Interviewer: The target is a PLAT domain-containing protein from a Rikenellaceae bacterium.

Target sequence: MAETALYTISLTTDFEEWSRYNVFMMGSCRDVDGTSSDFVHLISKGSTDGNSFAPSTAAHRHLQLATPECAAFDLYIYVVANTLPSSRIIGQCPPFEVQLRICANGNEVYAKPHTVNQWGGATIYIEFPRK

Starting minibinder: GKVRIIREKIIFFKDKDGKEKKLKMEVTQEVDEKDLTDDAIKDLKELFEEENKKLKEIEEKQKKRKNPVKLKAGNRLIIDRNVN

The predicted pose of the binder on its target:
Amino acid sequence: MAETALYTISLTTDFEEWSRYNVFMMGSCRDVDGTSSDFVHLISKGSTDGNSFAPSTAAHRHLQLATPECAAFDLYIYVVANTLPSSRIIGQCPPFEVQLRICANGNEVYAKPHTVNQWGGATIYIEFPRK
Amino acid sequence: GKVRIIREKIIFFKDKDGKEKKLKMEVTQEVDEKDLTDDAIKDLKELFEEENKKLKEIEEKQKKRKNPVKLKAGNRLIIDRNVN
């Protein structure tokens, strides 16, 4: 017997060069019978110029996506490098962390760091409810 | 010399009304060839291959569901060494 919830998803990071990254966040929601009920998404863009290091906006550093009430959802997060790390040898750029937090009806049900490759970005896929 | 690196991600999905949507992000950057070692290029290609494997695995998982999520995503890396 599945219960429904309003899910909120937040992604945050302290990485200094975060303005180099664009983020797609997408959620596919399902009803209690397993049928698709909604598809929500957020696109957040960092700097659009090549080697610009413009500071990230507060909104870009704290990405938030909310679902309507749903029984289940699949979460897709794509972090896409907008510019390459400057002044560094590419193979020596360490990964950095983003913090993913998910609440169901205001109660935390997920909190985990995810690593991002500075060159290649990241793909995050999570199904809710969890096993 | 200069090397052009193109990163492209395209996502196709259907919204709740059945309307098809396409999201595309394409990023192009030129870098000096000396800044792209062969090992770095190899690592970058492997990373994109692993990302595409993840996307394929997600797609295959959806096909097994009673009501699959109608989403397709593709990830493409182009390294062009013929930049003027």

Designer: All structures and binding outcomes here are computed predictions, with no measurements behind them.

Interviewer: Take Q29Y+L36F+L71M. The binder's Gln29 hydrogen-bonds to the target's Asn51 and Leu84 backbone, while its loop residues Leu36 and Leu71 touch Trp119 and Tyr76. Before I order this variant, does it hurt binding?

Designer: No, it's predicted to help, and becomes the reference. Tyr29 lies along target residues Ala81 to Leu84, bonding to the Ala81 backbone. Phe36 adds Ile90, and Met71 adds Met26. Broader nonpolar contact probably helps, though no single mutation can take the credit.

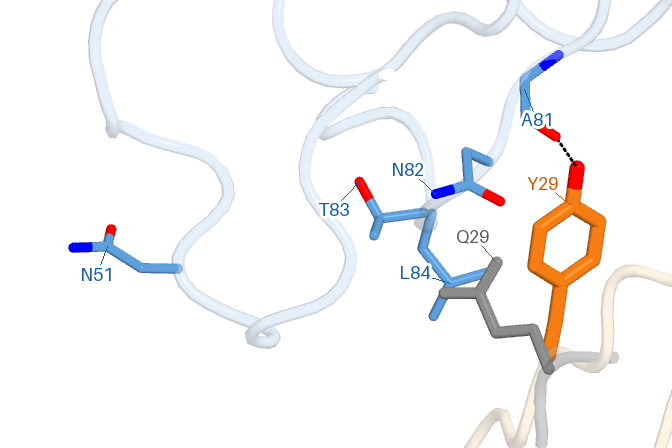
Q29Y beside target Asn51 and Ala81 to Leu84, with the old side chain gray, the new orange and target residues blue. Here and below, any dashes link polar atoms that lie close in one sampled model; only those that persist from model to model count as bonds in the text.

Interviewer: In M25V+F36L+A73M, the binder's Met25 starts against Asn22 and Phe24, Phe36 against Ile90 and Trp119, and Ala73 against Tyr78. Better or worse than the reference?

Designer: Much worse, by prediction. Val25 keeps only Phe24, and neither Leu36 nor Met73 holds a steady contact. The lost packing is the likely cost.

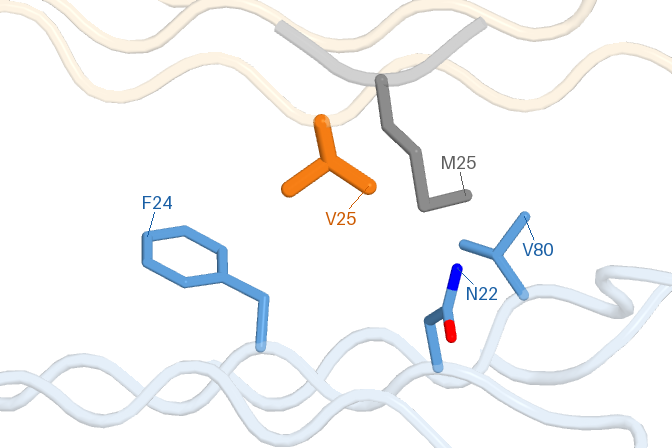
M25V with target Asn22, Phe24 and Val80.

Interviewer: The binder's Lys16 forms a salt bridge with Asp38, and its Leu23 rests on Ile43. Does K16E+L23K weaken binding?

Designer: Yes, sharply in the model. Glu16 shifts to the target's Ser37, and Lys23 to Phe24. Putting an acid near Asp38 and a charge against a nonpolar patch could both be costly.

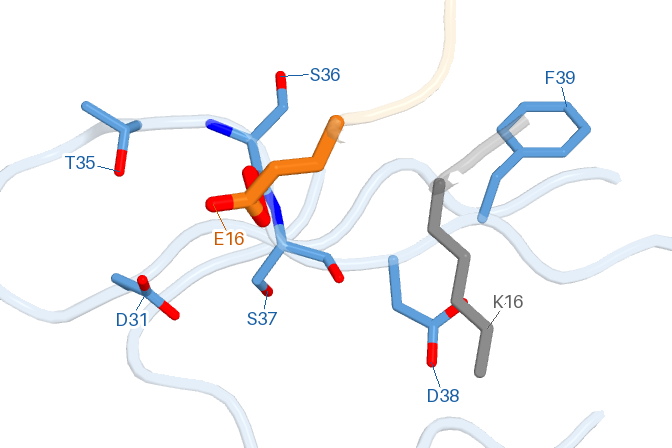
K16E with target Ser37, Asp38 and Phe39.

Interviewer: On the binder's helix, Asp43 touches Ile90 and Gly91, while Glu51 touches Ala122 and hydrogen-bonds to Thr123. Summarise the consequence of D43A+E51R.

Designer: Reduced predicted binding. Ala43 loses steady contact, and Arg51 bonds to the target's backbone at Gly120 and Gly121 instead. Those bonds apparently don't repay the losses.

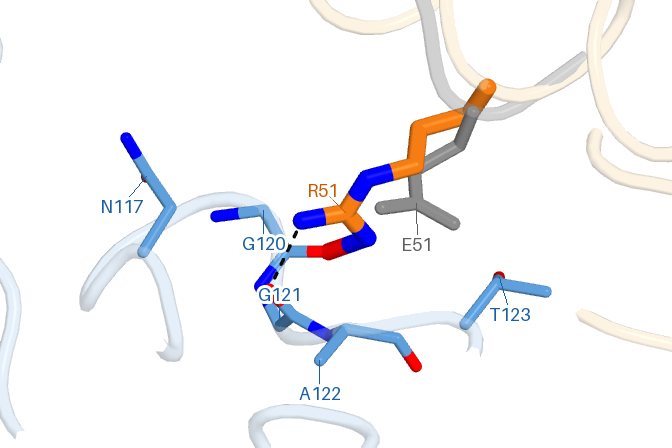
E51R with target Gly120, Gly121, Ala122 and Thr123.

Interviewer: On the binder's second strand, Tyr29 covers Ala81 to Leu84, and Val31 touches Leu84. Would Y29L+V31M hurt?

Designer: No, it's essentially neutral in the prediction, so the reference stays. Leu29 keeps Thr83 and Leu84 without the hydrogen bond, while Met31 also reaches Trp119. A gain may offset a loss, or that bond may matter little.

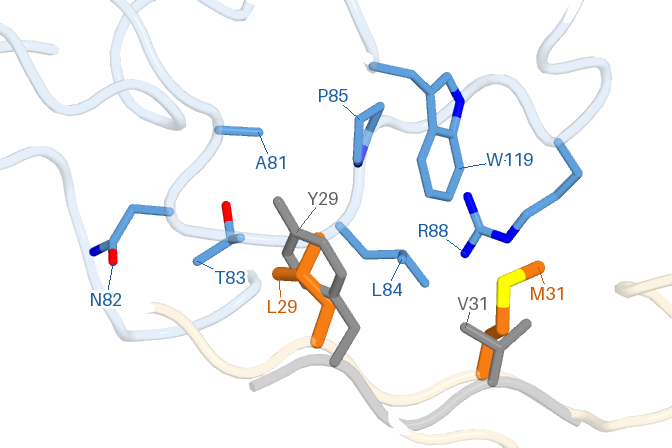
Y29L+V31M with target Ala81 to Leu84 and Trp119.

Interviewer: The binder's Arg7 bonds to the Trp119 backbone, Leu47 sits against Asn117, Trp119 and Gly120, and Lys54 touches Thr123. Where does R7K+L47F+K54R leave binding?

Designer: Far weaker, as modelled. Lys7 keeps its bond and Arg54 bonds to the Thr123 backbone, but Phe47 trades Trp119 for Gly121. The ring may fit poorly against this target loop, though the other mutations could contribute.

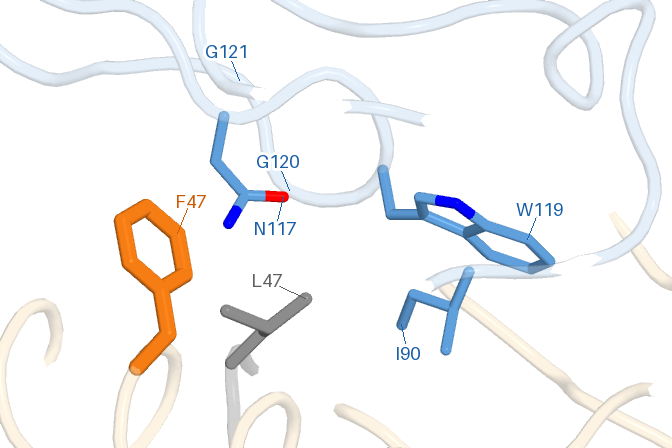
L47F with target Asn117, Trp119, Gly120 and Gly121.

Interviewer: Y29V+E51Y replaces the binder's partners for the Ala81 backbone and Thr123. Does it weaken binding?

Designer: Yes, the predicted drop is large. The binder can't be placed reliably, so there are no new contacts to explain it.

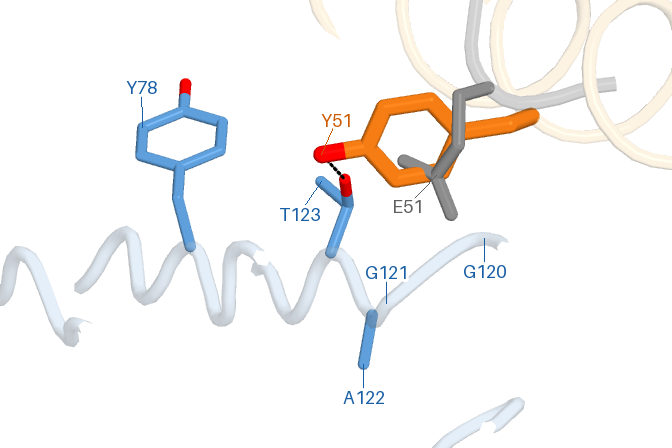
E51Y with target Tyr78 and Gly120 to Thr123.

Interviewer: The binder's Val27 touches Asn82, and its Leu47 lies against the Trp119 loop. What follows from V27I+L47N?

Designer: Reduced binding is expected. Ile27 keeps Asn82, but Asn47 retains only Asn117, and the backbone bonds made by the binder's Arg7 and Tyr29 disappear. A polar amide is probably a poor substitute for leucine against tryptophan.

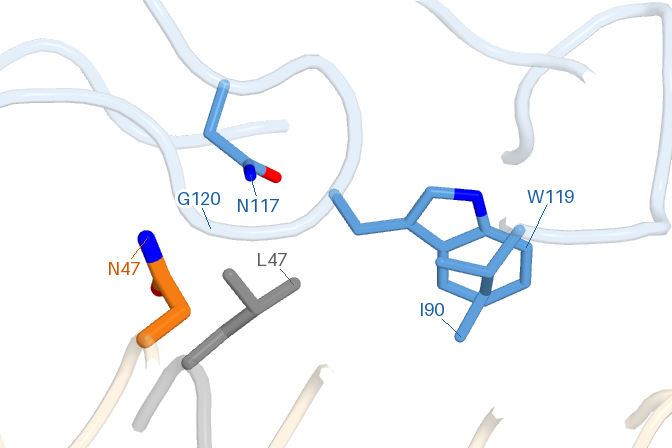
L47N with target Asn117, Trp119 and Gly120.

Interviewer: Further along the binder's helix, Ile58 meets Tyr76 and Tyr125, and Gln62 hydrogen-bonds to both and to Asp74. Is there a penalty for I58V+Q62N?

Designer: Yes, a heavy one in the prediction. Val58 still touches both tyrosines, but Asn62 loses those bonds and only grazes the target's Arg30. The same amide, one carbon shorter, seems unable to reach.

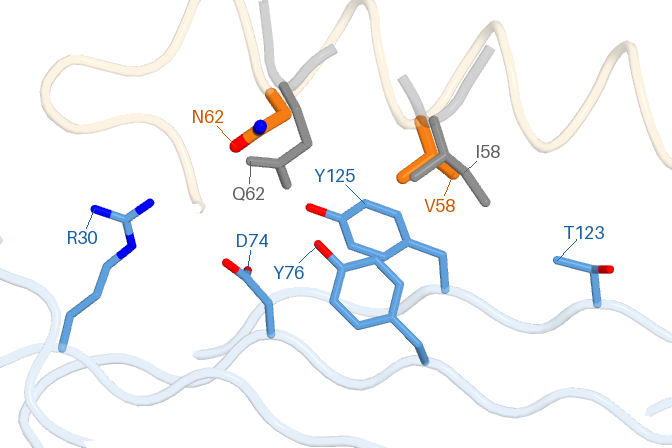
I58V+Q62N with target Arg30, Asp74, Tyr76 and Tyr125.

Interviewer: The binder's Val31 touches Leu84, while its Lys70, in a loop, has no stable partner on the target. Is V31I+K70D better or worse?

Designer: Better, by prediction, and it's the new reference. Ile31 still touches Leu84, and Asp70 also has no stable partner. The contacts don't explain the gain.

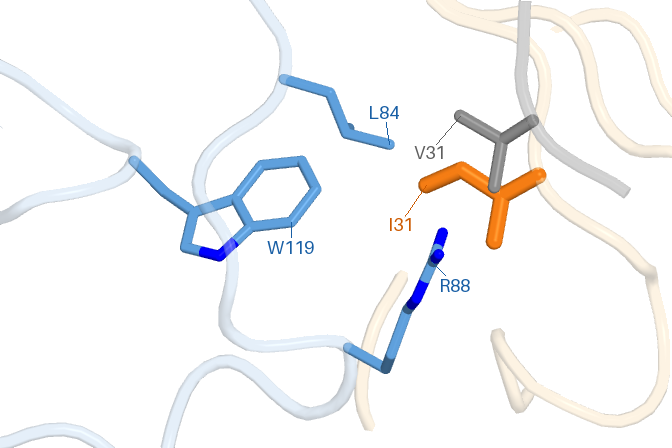
V31I with target Leu84, Arg88 and Trp119.

Interviewer: The binder's Val27 meets Asn82, Phe36 meets Ile90 and Trp119, and Glu51 bonds to Thr123. Does V27T+F36L+E51I weaken binding?

Designer: Yes, greatly in the model. Thr27 keeps Asn82, but Leu36 again loses hold, and Ile51 touches Gly120 with no side-chain hydrogen bond to offer. Both losses echo earlier setbacks, suggesting these positions matter.

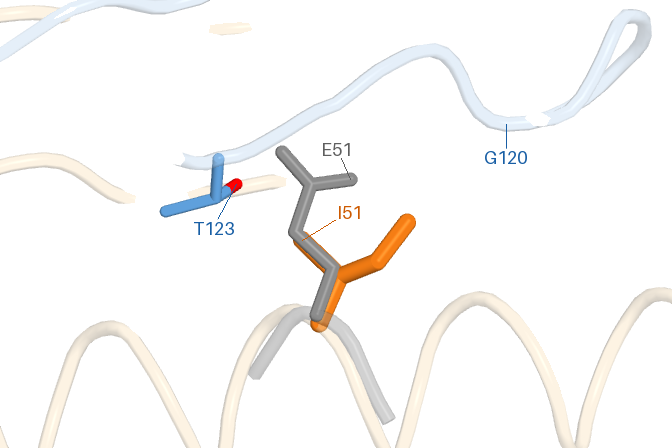
E51I with target Gly120 and Thr123.

Interviewer: The binder's Asp15 only brushes Phe39, as its Ala40 does Ile90. Sum up D15S+A40G.

Designer: Predicted binding is about unaltered, and the reference stands. Ser15 has no lasting contact, and Gly40 still skims the target's Ile90. Neither original side chain seems to contribute much.

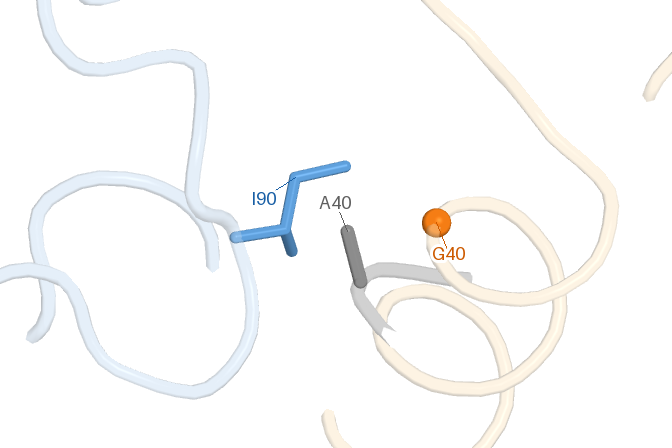
A40G with target Ile90.

Interviewer: Ile11, on the binder's first strand, rests on Phe24 and Tyr78. Its Lys16 now just grazes Asp38 and Phe39, and its Asn67 touches Thr35. Does I11P+K16R+N67E hurt?

Designer: Yes, predicted binding suffers badly. Pro11 trades Tyr78 for Met26, while Arg16 and Glu67 make only glancing contacts. Proline lacks a backbone NH and may distort the strand, but it isn't tested alone.

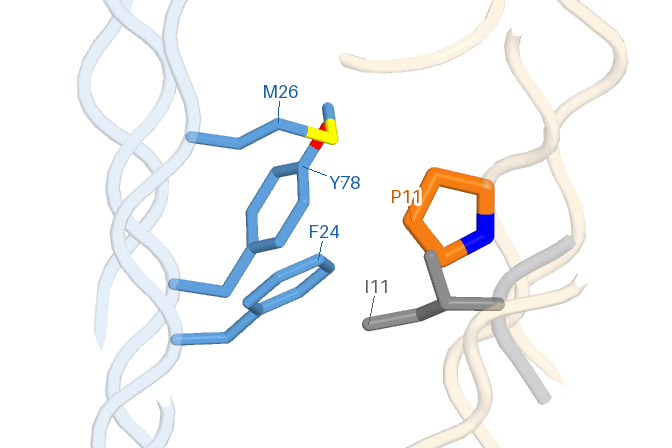
I11P with target Phe24, Met26 and Tyr78.

Interviewer: The binder's Ala40 skims Ile90, and its Leu47 here touches Asn117 and Gly120. How does A40I+L47I compare with the reference?

Designer: It's predicted to be far worse. Ile40 gains contact with the target's Ile90, but the binder's Phe36 loses it, and Ile47 keeps only Asn117. Ile40 may crowd out the ring, or isoleucine's branching may not suit position 47.

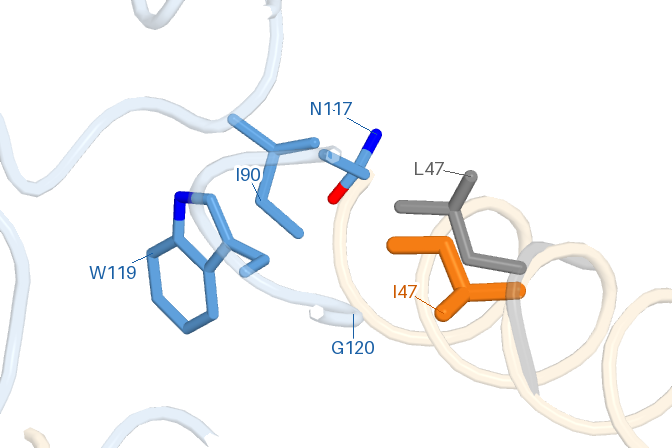
L47I with target Ile90, Asn117, Trp119 and Gly120.

Interviewer: The binder's Phe13 touches His41, Tyr29 bonds to the Ala81 backbone, and Leu47 meets Asn117 and Gly120. Does F13Q+Y29F+L47I weaken binding?

Designer: Yes, severely by prediction, with no trustworthy placement to interpret. Since the Leu29 variant tolerates losing the tyrosine hydroxyl, I wouldn't blame that loss alone.

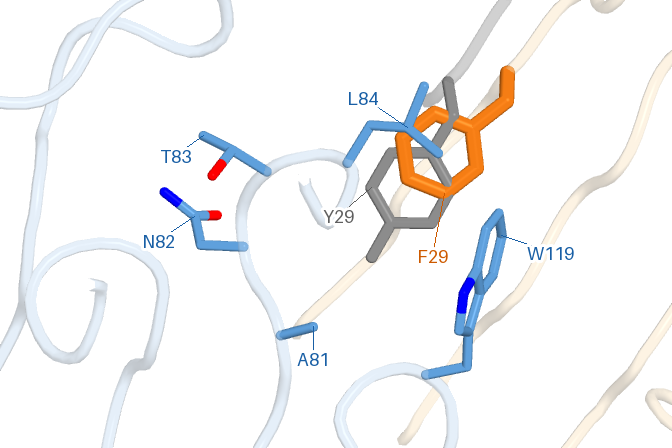
Y29F with target Ala81 to Leu84 and Trp119.

Interviewer: In the loop after the binder's helix, Asn67 touches Thr35, and Val69 touches Ser28, Asp74 and Tyr76. What's the consequence of N67F+V69S?

Designer: Enhanced predicted binding, making this the reference. Phe67 lies against the target's Asp33 and Gly34 and hydrogen-bonds through its backbone to Arg30. Ser69 makes only light contacts, while the binder's Arg65 now packs against Glu127. The loop may sit better, though the mutations' effects can't be separated.

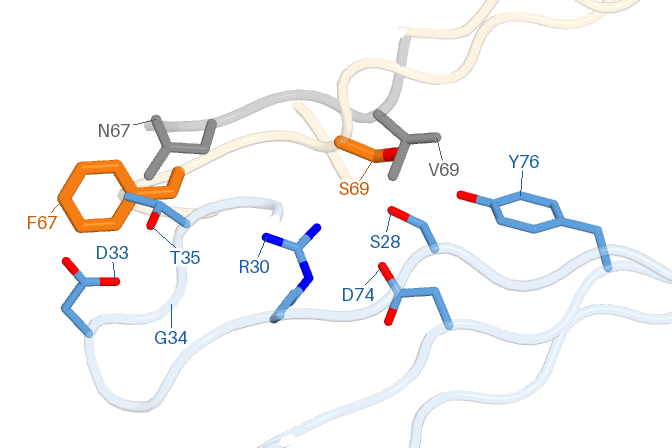
N67F+V69S with target Ser28, Arg30, Asp33, Gly34, Thr35, Asp74 and Tyr76.

Interviewer: The binder's Phe13 now rests on Phe39, and its Leu47 on Asn117, Trp119 and Gly120. Would F13H+L47K hurt?

Designer: Yes, predicted binding falls steeply. His13 keeps Phe39, but Lys47 holds only Asn117. Every variant replacing Leu47 fares worse, which suggests both its shape and its nonpolar character matter, although another mutation always comes along.

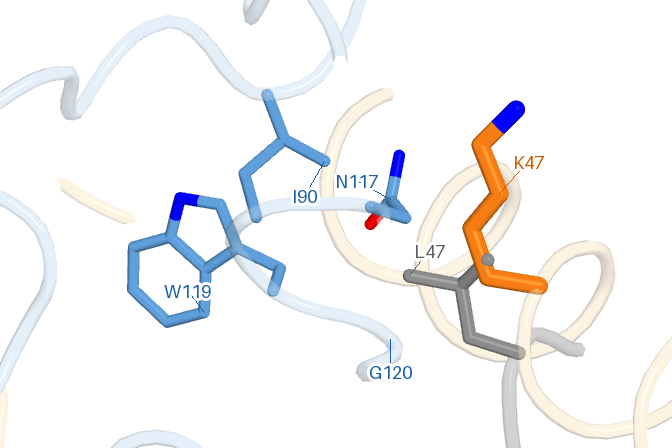
L47K with target Asn117, Trp119 and Gly120.

Interviewer: Which design comes out best overall?

Designer: The one carrying Q29Y+L36F+L71M, V31I+K70D and N67F+V69S. It's predicted to bind far better than the start, with a confidently modelled interface.

Final sequence: GKVRIIREKIIFFKDKDGKEKKLKMEVTYEIDEKDFTDDAIKDLKELFEEENKKLKEIEEKQKKRKFPSDMKAGNRLIIDRNVN

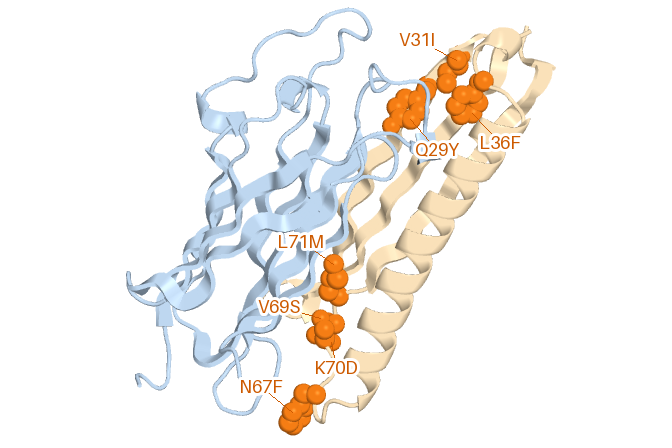
The final complex, with the target pale blue, the binder pale orange and side chains that differ from the start as orange spheres.

Interviewer: What does this target want from a binder?

Designer: The predictions favor nonpolar cover for the target's strands. The binder's Ile11, Phe13, Met25 and Met71 supply it over Phe24, Met26, Phe39 and Tyr76. Around the target's Leu84, Ile90 and Trp119, they favor a sizeable side chain such as tyrosine at binder position 29, isoleucine at 31, phenylalanine at 36 and leucine at 47.

They also favor polar groups with the right reach: the binder's Arg7 to the Trp119 and Gly120 backbone, Asp43 to the Gly91 backbone, Glu51 to Thr123, Gln62 to Asp74, Tyr76 and Tyr125, and Arg65 to Asp74 and Glu127. Phe67 paired with a small Ser69 suits the binder loop facing the target's Arg30 to Gly34.

They disfavor variants that replace the binder's Leu47 or Glu51, shrink Phe36 or Gln62, put proline in its first strand, or bring an acid to position 16 and a charge to 23. Because the mutations come in groups, each single-position preference remains an inference.